Researcher: What surface does this nanobody cover on its target, a metallophosphoesterase from Rhodobacterales?

The target sequence is MQKIVVFTDIHFVPEGETIIGLDPAARFAQGLAHAQKHHPDAARIVITGDLTHHGTDPEYRRLQAALADVQIPVSLMLGNHDRRGPFRSVFTDAPQTPEGFV

The starting binder is QVQLQESGGGLVQPGGSLRLSCAASGRTGNANAMSWFRQAPGKEREFVAVAFLRGDRAFYADSVQGRFTVSRDDAKNTVYLQMNSLKPEDTAVYYCAIEFMGGRIGFFMYWGQGTQVTVSS

The two are predicted to dock like this:
């Protein structure tokens, strides 16, 4: 049975930082490994914002690196803390943002 | 540029039905999918449903599976969300999003204020 796996508000921070004592990238990597092991037939992984905590290039590079080995197709959606400029400087294939992009 | 307009929200009693619409206009030619998300007060944004614009693939969050149905009118670039057997837990602002592909990654983009759905006795 096909399904969609959803992660929300992953809030990546720069390497070495934490949010309330937790490294978001480490938790996300564990979640991805679990999803790929137990739901390899998922049609899509949807990751909704906030993707990063500060909206900075290093945070988006960490996210990009975390996605490098993911085999399940991935979709991203930016949240309130995300910044379009740094995001597109890292995910260079992202389409130009239409007006009204929240 | 792309514009999305959500409509069809309202106040309904538990067990009732509503049909939401999301009309897309502008440069939509390379769109891969259209989807619904929702956000209730004090909660995180939640995926509801996605309709892939090629083929007949649609997927739903577990919380709405069997009660909600997406459909589309490709000629009008419009996606509908038929919501049946509504529960108070479905109360939220519902947002439409459109996905464009950049390489192998899809990018959902969304606009505006959404449309309010309130399920209350």
């Amino acid at each position: 049975m096909q399904k969609i796996v959803v992660f929300t508000d992953i809030h990546f921070v720069p390497e070495g930082e934490t949010i309330i004592g937790l490294d978001p990238a480490a938790r996300f990597a564990q979640g991805l490994a679990h999803a790929q092991k137990h739901h390899p037939d998922a049609a899509r992984i949807v990751i909704t914002g906030d993707l990063t905590h500060h909206g900075t290039d290093p945070e988006y590079r960490r996210l990009q690196a975390a996605l490098a080995d993911v085999q399940i197709p991935v979709s991203l959606m930016l949240g309130n803390h995300d910044r379009r400029g740094p995001f597109r400087s890292v995910f260079t294939d992202a389409p130009q943002t239409p007006e009204g992009f929240v | 540029q792309v514009q999305l307009q959500e409509s069809g929200g309202g106040l309904v009693q538990p067990g009732g039905s509503l049909r939401l619409s999301c009309a897309a206009s502008g440069r939509t030619g390379n769109a891969n999918a259209m989807s619904w998300f929702r956000q209730a007060p004090g909660k995180e944004r939640e995926f509801v449903a996605v309709a892939f614009l090629r083929g007949d693939r649609a997927f739903y969050a577990d919380s709405v599976q069997g009660r909600f149905t997406v459909s589309r009118d490709d000629a009008k670039n419009t996606v509908y969300l038929q919501m049946n057997s509504l529960k108070p837990e479905d109360t939220a602002v519902y947002y439409c999003a459109i996905e464009f592909m950049g390489g192998r990654i899809g990018f959902f983009m969304y606009w505006g204020q959404g449309t309010q759905v309130t399920v209350s006795s």

Modeller: It covers a largely hydrophobic stretch of strands and neighbouring loops. CDR3 pairs with the backbone of target V74 and L76, while CDR2 and framework residues lie over target I4, V6, R44 and T48. Numbering is sequential along each chain, with no antibody scheme. Every structure and every effect of a replacement is computed, not measured. Each variant is compared with the baseline, the best design up to that point.

Researcher: Would F108D, in CDR3, be worth keeping for binding?

Modeller: No, predicted binding declines sharply. Binder F108 rests against target S75 and M77 and makes a backbone hydrogen bond with L76. With aspartate, no reliable complex emerges. A small, charged side chain is probably a poor substitute for a ring covering methionine.

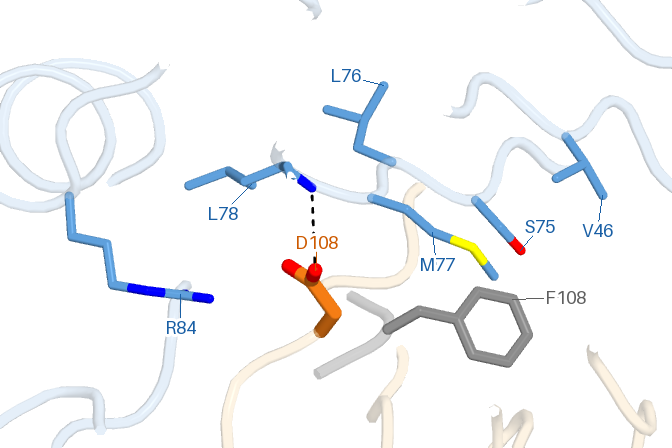
F108D beside target S75, L76 and M77, with the old side chain gray, the new one orange and target residues blue. In every panel, a dashed line is a polar contact in that particular model; the text goes by what most predictions agree on, which may be fewer bonds.

Researcher: How would you categorise G102L, also in CDR3?

Modeller: As affinity-reducing, in the prediction. The glycine only grazes target D93. Leucine reaches target F91 and T92, while binder F100 loses touch with target P95. The added packing may not repay the loss of glycine's flexibility.

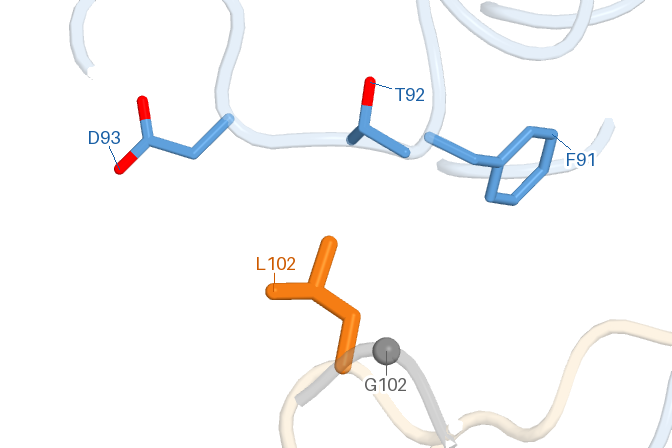
G102L with target F91, T92 and D93.

Researcher: Does the G102Y variant bind less well than the baseline?

Modeller: Yes, it is expected to. Tyrosine lies along target D93, A94 and P95, but binder I105 leaves target F91. Both larger residues gain contacts and cost one elsewhere, suggesting that bulk here disturbs the loop. Glycine stays.

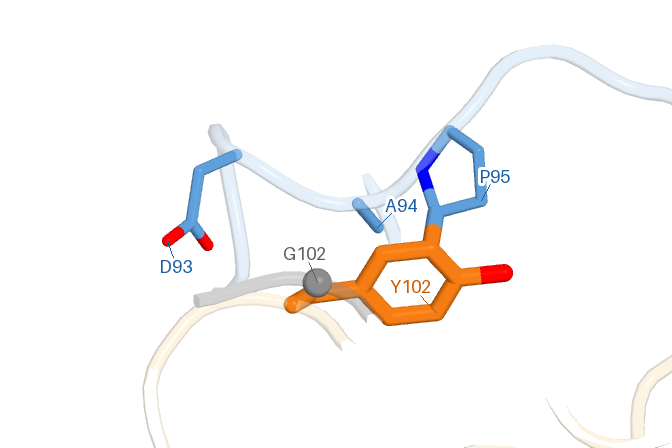
G102Y with target D93, A94 and P95.

Researcher: What is the binding outcome of I105A, further along CDR3?

Modeller: Greatly impaired binding is predicted. The isoleucine nestles against target L76 and F91, and the alanine variant has no dependable placement. A methyl group is presumably too short to cover this hydrophobic patch.

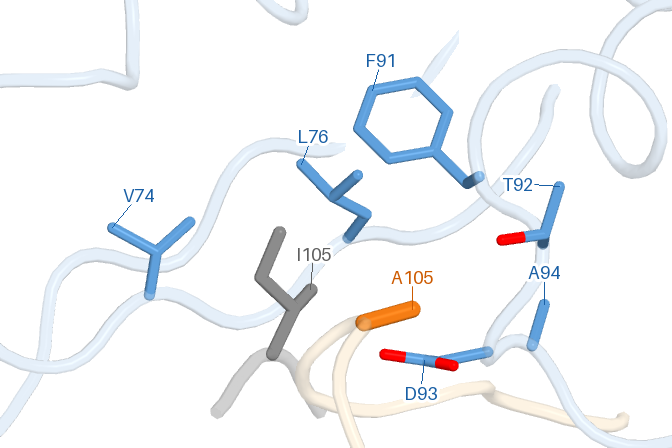
I105A laid onto the earlier design's pose, near target V74, L76 and F91.

Researcher: Does F100M, in CDR3, reduce the binder's hold?

Modeller: Yes, the modelled hold is much reduced. Binder F100 leans on target P95, a common pairing of aromatic ring and proline. Methionine is also hydrophobic, yet it yields no convincing complex, so there are no new contacts to explain the drop.

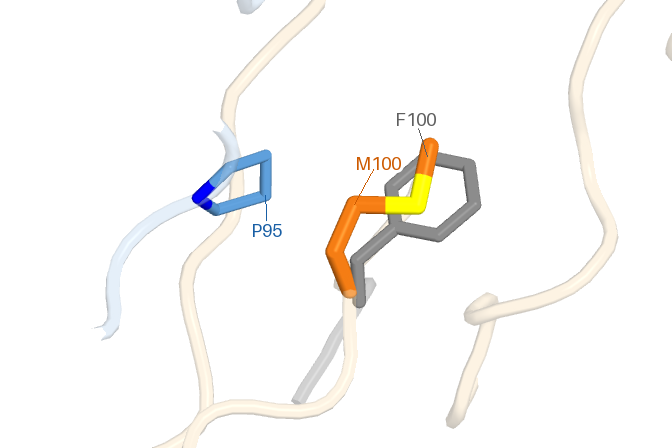
F100M next to target P95.

Researcher: Would F100R compromise that hold?

Modeller: Unlikely; the predicted hold stays about the same. Arginine still lies against target P95, and binder E44 comes near the like-charged target D50. So an aromatic ring is not essential here. Arginine's flat end may stand in for it better than methionine does, though that is conjecture. The baseline keeps phenylalanine.

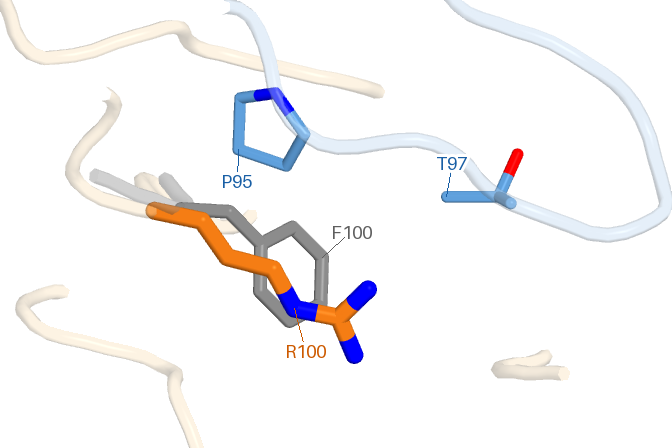
F100R with target P95 and T97.

Researcher: If the binder's CDR3 took E99D, would that be worth keeping?

Modeller: No, computed binding falls steeply. Binder E99 forms a salt bridge with target R44 and a hydrogen bond to S75. Aspartate keeps the charge, but the binder no longer docks reliably. Being one carbon shorter, it may fail to reach those partners.

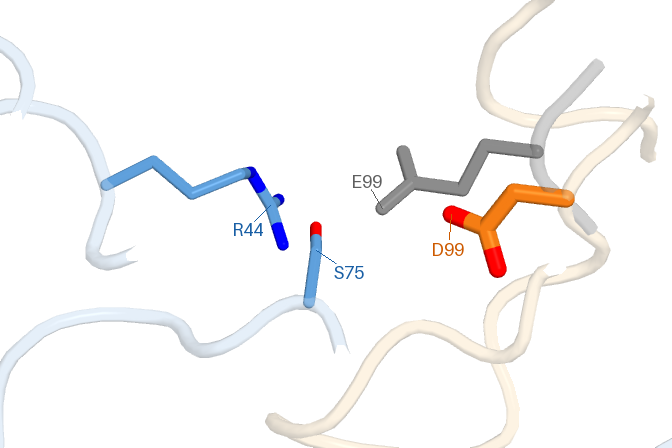
E99D with target R44 and S75.

Researcher: Is M109R, in CDR3, affinity-enhancing, reducing or neutral?

Modeller: Strongly affinity-reducing, as modelled. The methionine sits against target P95 and F101, and no trustworthy arrangement appears with arginine. Those nonpolar neighbours probably offer little compensation for burying a charge.

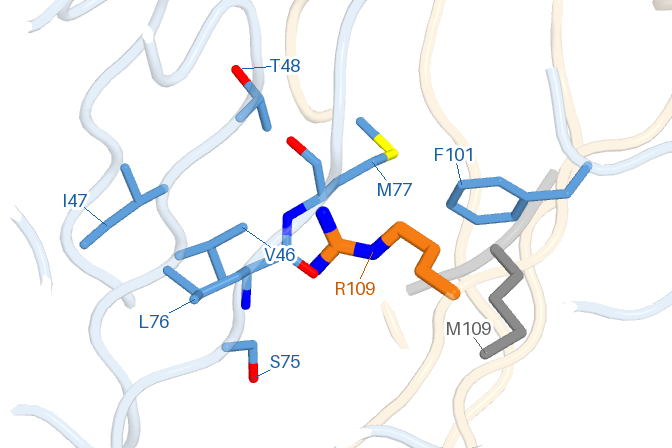
M109R laid onto the earlier design's pose, near target T48, M77 and F101.

Researcher: Does binder E99N bind less well than the baseline?

Modeller: Yes, far less well in the prediction, with the placement again uncertain. Asparagine can form hydrogen bonds, but it is short and cannot make a salt bridge with target R44. Together with aspartate, it suggests that glutamate's reach matters and charge alone is insufficient.

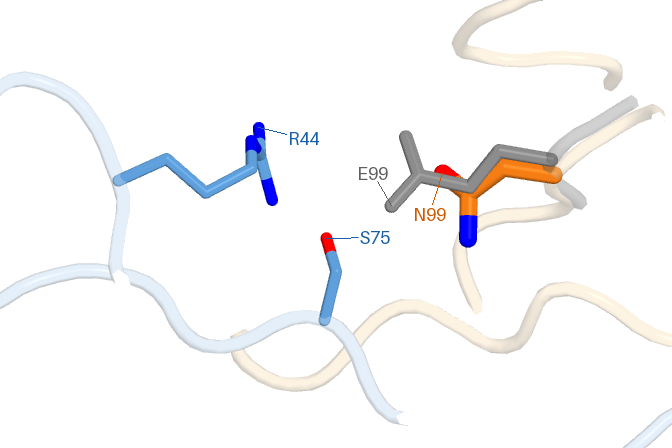
E99N with target R44 and S75.

Researcher: How would you characterise R104Y, in CDR3?

Modeller: Expected binding is severely impaired. The arginine only brushes target Q71 and V74, yet tyrosine leaves the binder without a well-defined position. Such light contacts don't explain so large a loss.

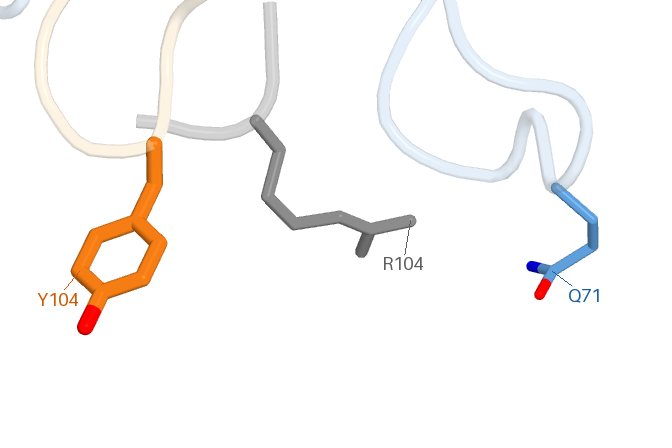
R104Y laid onto the earlier design's pose, near target Q71.

Researcher: Does binder I105Y loosen the hold?

Modeller: No, the predicted hold becomes firmer. Tyrosine keeps isoleucine's contacts with target L76 and F91 and extends to L67 and V74. Binder R104 also gains a hydrogen bond to the backbone of target A68, although binder F100 slips off target P95. Taken with the alanine result, this suggests the patch rewards a large side chain that covers more of it. I105Y joins the baseline.

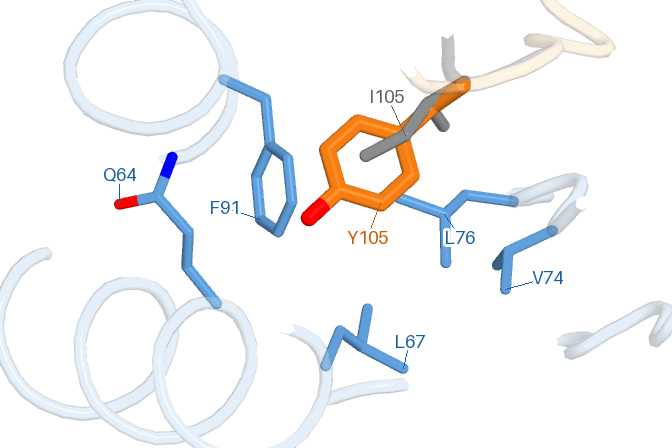
I105Y among target L67, V74, L76 and F91.

Researcher: Would the neighbouring replacement G106S be likely to compromise the hold?

Modeller: Yes, the computed hold weakens. Serine preserves glycine's backbone hydrogen bonds with target V74 and L76 and adds hydrogen bonds to R44 and S75. Binder F100 regains target P95, while binder M109 loses it. Even a small side chain may crowd this strand pairing, or compete with binder E99 for the same partners. Glycine remains.

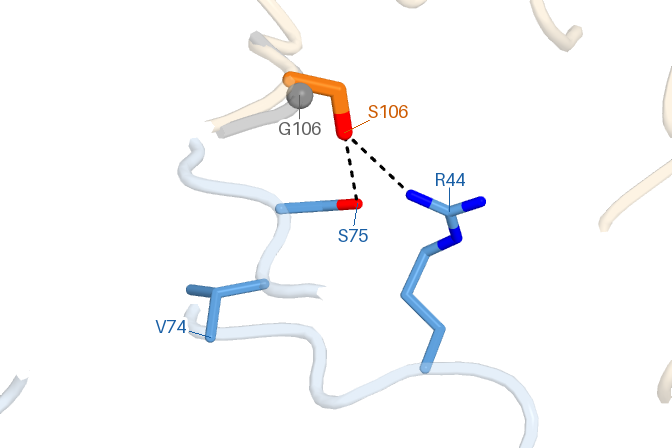
G106S with target R44, V74 and S75.

Researcher: Would Y110S, at the end of CDR3, be worth adopting?

Modeller: Yes, predicted binding improves. The tyrosine donates a hydrogen bond to the backbone of target Q96 and lies against T97 and P98. Serine merely skims target M77 and V102, and binder W111 comes away from target M77. These losses don't explain the gain; perhaps removing the ring lets the rest of the binder settle better. The baseline now carries I105Y/Y110S.

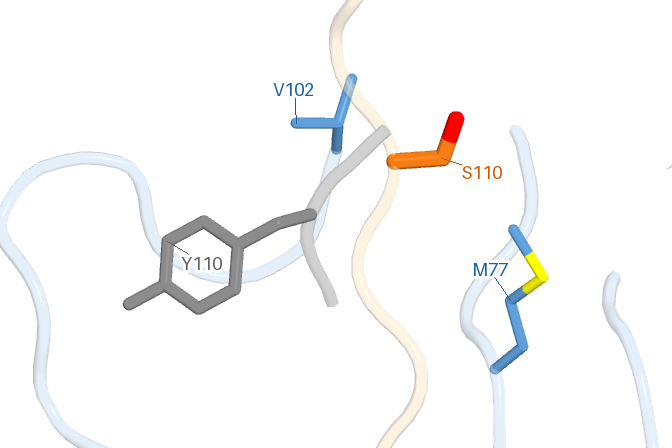
Y110S with target M77 and V102, the old binder laid onto the new pose.

Researcher: Which category does F59K, in CDR2, fall into?

Modeller: Affinity-reducing, by prediction. The phenylalanine spreads over target Q2, K3, I4 and A43, whereas lysine touches I4 and V6. Binder F47 gains target T48 and binder Y105 regains target L76, which it had left in this baseline. However, binder F37, E44 and R45 lose target T48, D9 and M77 respectively. A narrow chain probably cannot replace the ring's broad coverage.

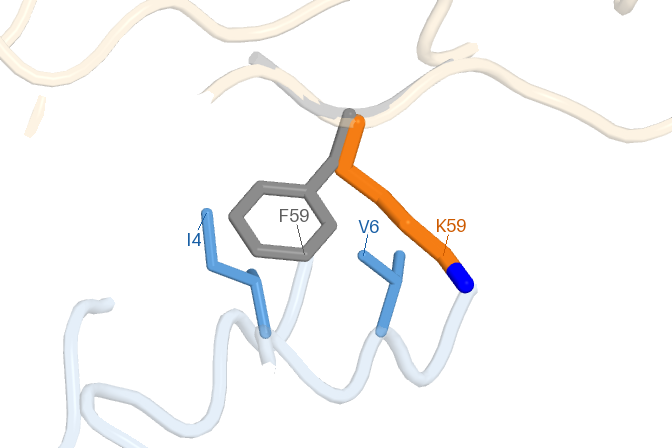
F59K with target I4 and V6, the old binder laid onto the new pose.

Researcher: Does N32Y, in CDR1, bind less well than the baseline?

Modeller: Yes, modelled binding is far weaker. Asparagine hardly meets target R44, while tyrosine presses against it and forms a hydrogen bond. Binder W111 recovers target M77, but binder F59 loses target K3 and binder F107 loses target L76. The ring may be wedging the binder away from a better fit, though these shifts hardly account for the size of the drop.

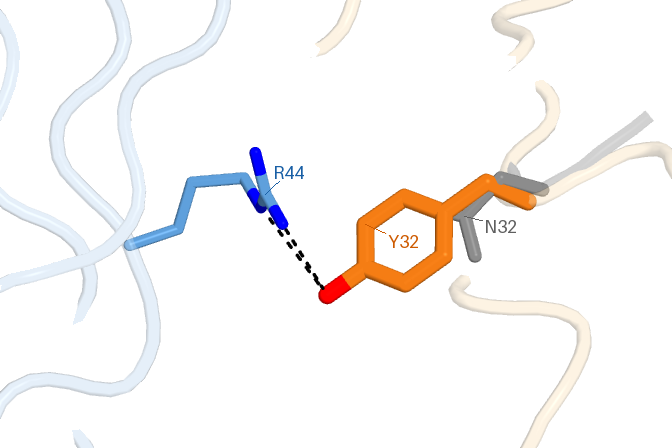
N32Y beside target R44.

Researcher: What outcome do you expect from binder F59A?

Modeller: Impaired binding, in the prediction. Alanine retains target I4 but gives up Q2, K3 and A43. Binder R57 settles against target Q2 and nears the like-charged target R44, while binder F100 picks up target F101. As with lysine, the lost coverage is the likely cost, so phenylalanine stays.

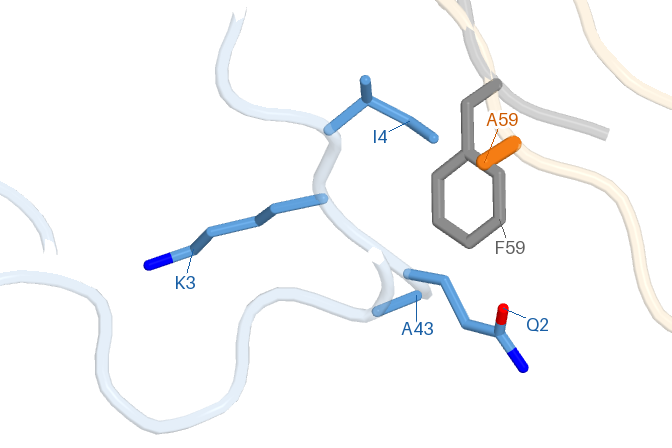
F59A with target Q2, K3, I4 and A43.

Researcher: Which design comes out best overall?

Modeller: The one carrying I105Y/Y110S. It is predicted to bind far better than the starting design, with moderate confidence in the modelled interface.

Its sequence is QVQLQESGGGLVQPGGSLRLSCAASGRTGNANAMSWFRQAPGKEREFVAVAFLRGDRAFYADSVQGRFTVSRDDAKNTVYLQMNSLKPEDTAVYYCAIEFMGGRYGFFMSWGQGTQVTVSS

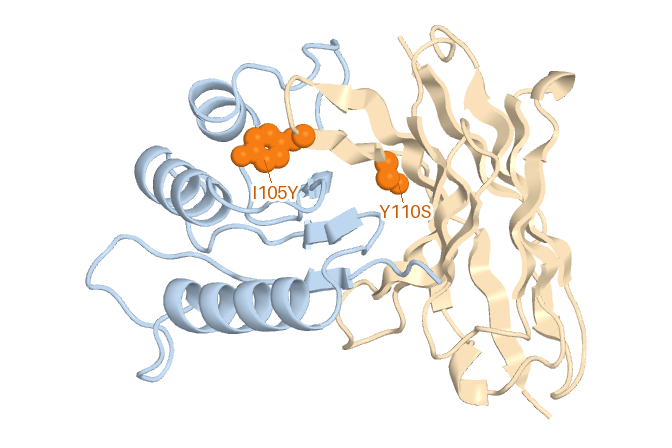
The whole final complex, with the target pale blue, the binder pale orange and the side chains changed from the start as orange spheres.

Researcher: What does this target want from a binder?

Modeller: The predictions favor a CDR3 that pairs with the backbone of target V74 and L76 through binder G106 and F108, flanked by large, mostly nonpolar side chains. Binder Y105 covers target L67, V74 and F91; binder F108 covers target M77; and binder M109 meets target P95 and F101. Binder F107, never varied, spans target L76, F87 and F91.

Elsewhere on the binder, they favor glutamate at 99 to reach target R44 and S75, phenylalanine at 59 over the target's N-terminal residues, and serine over tyrosine at 110. Arginine suits 104, where it ends up hydrogen bonding to the backbone of target L67, A68 and V70. Position 100 accepts phenylalanine or arginine, but not methionine.

They argue against aspartate at binder position 108, arginine at 109, shorter side chains at 99 or 105, and added bulk at 32, 102 or 106. At those crowded or flexible-looking positions, extra contacts come with weaker predicted binding, so judge a replacement by its effect on the whole interface.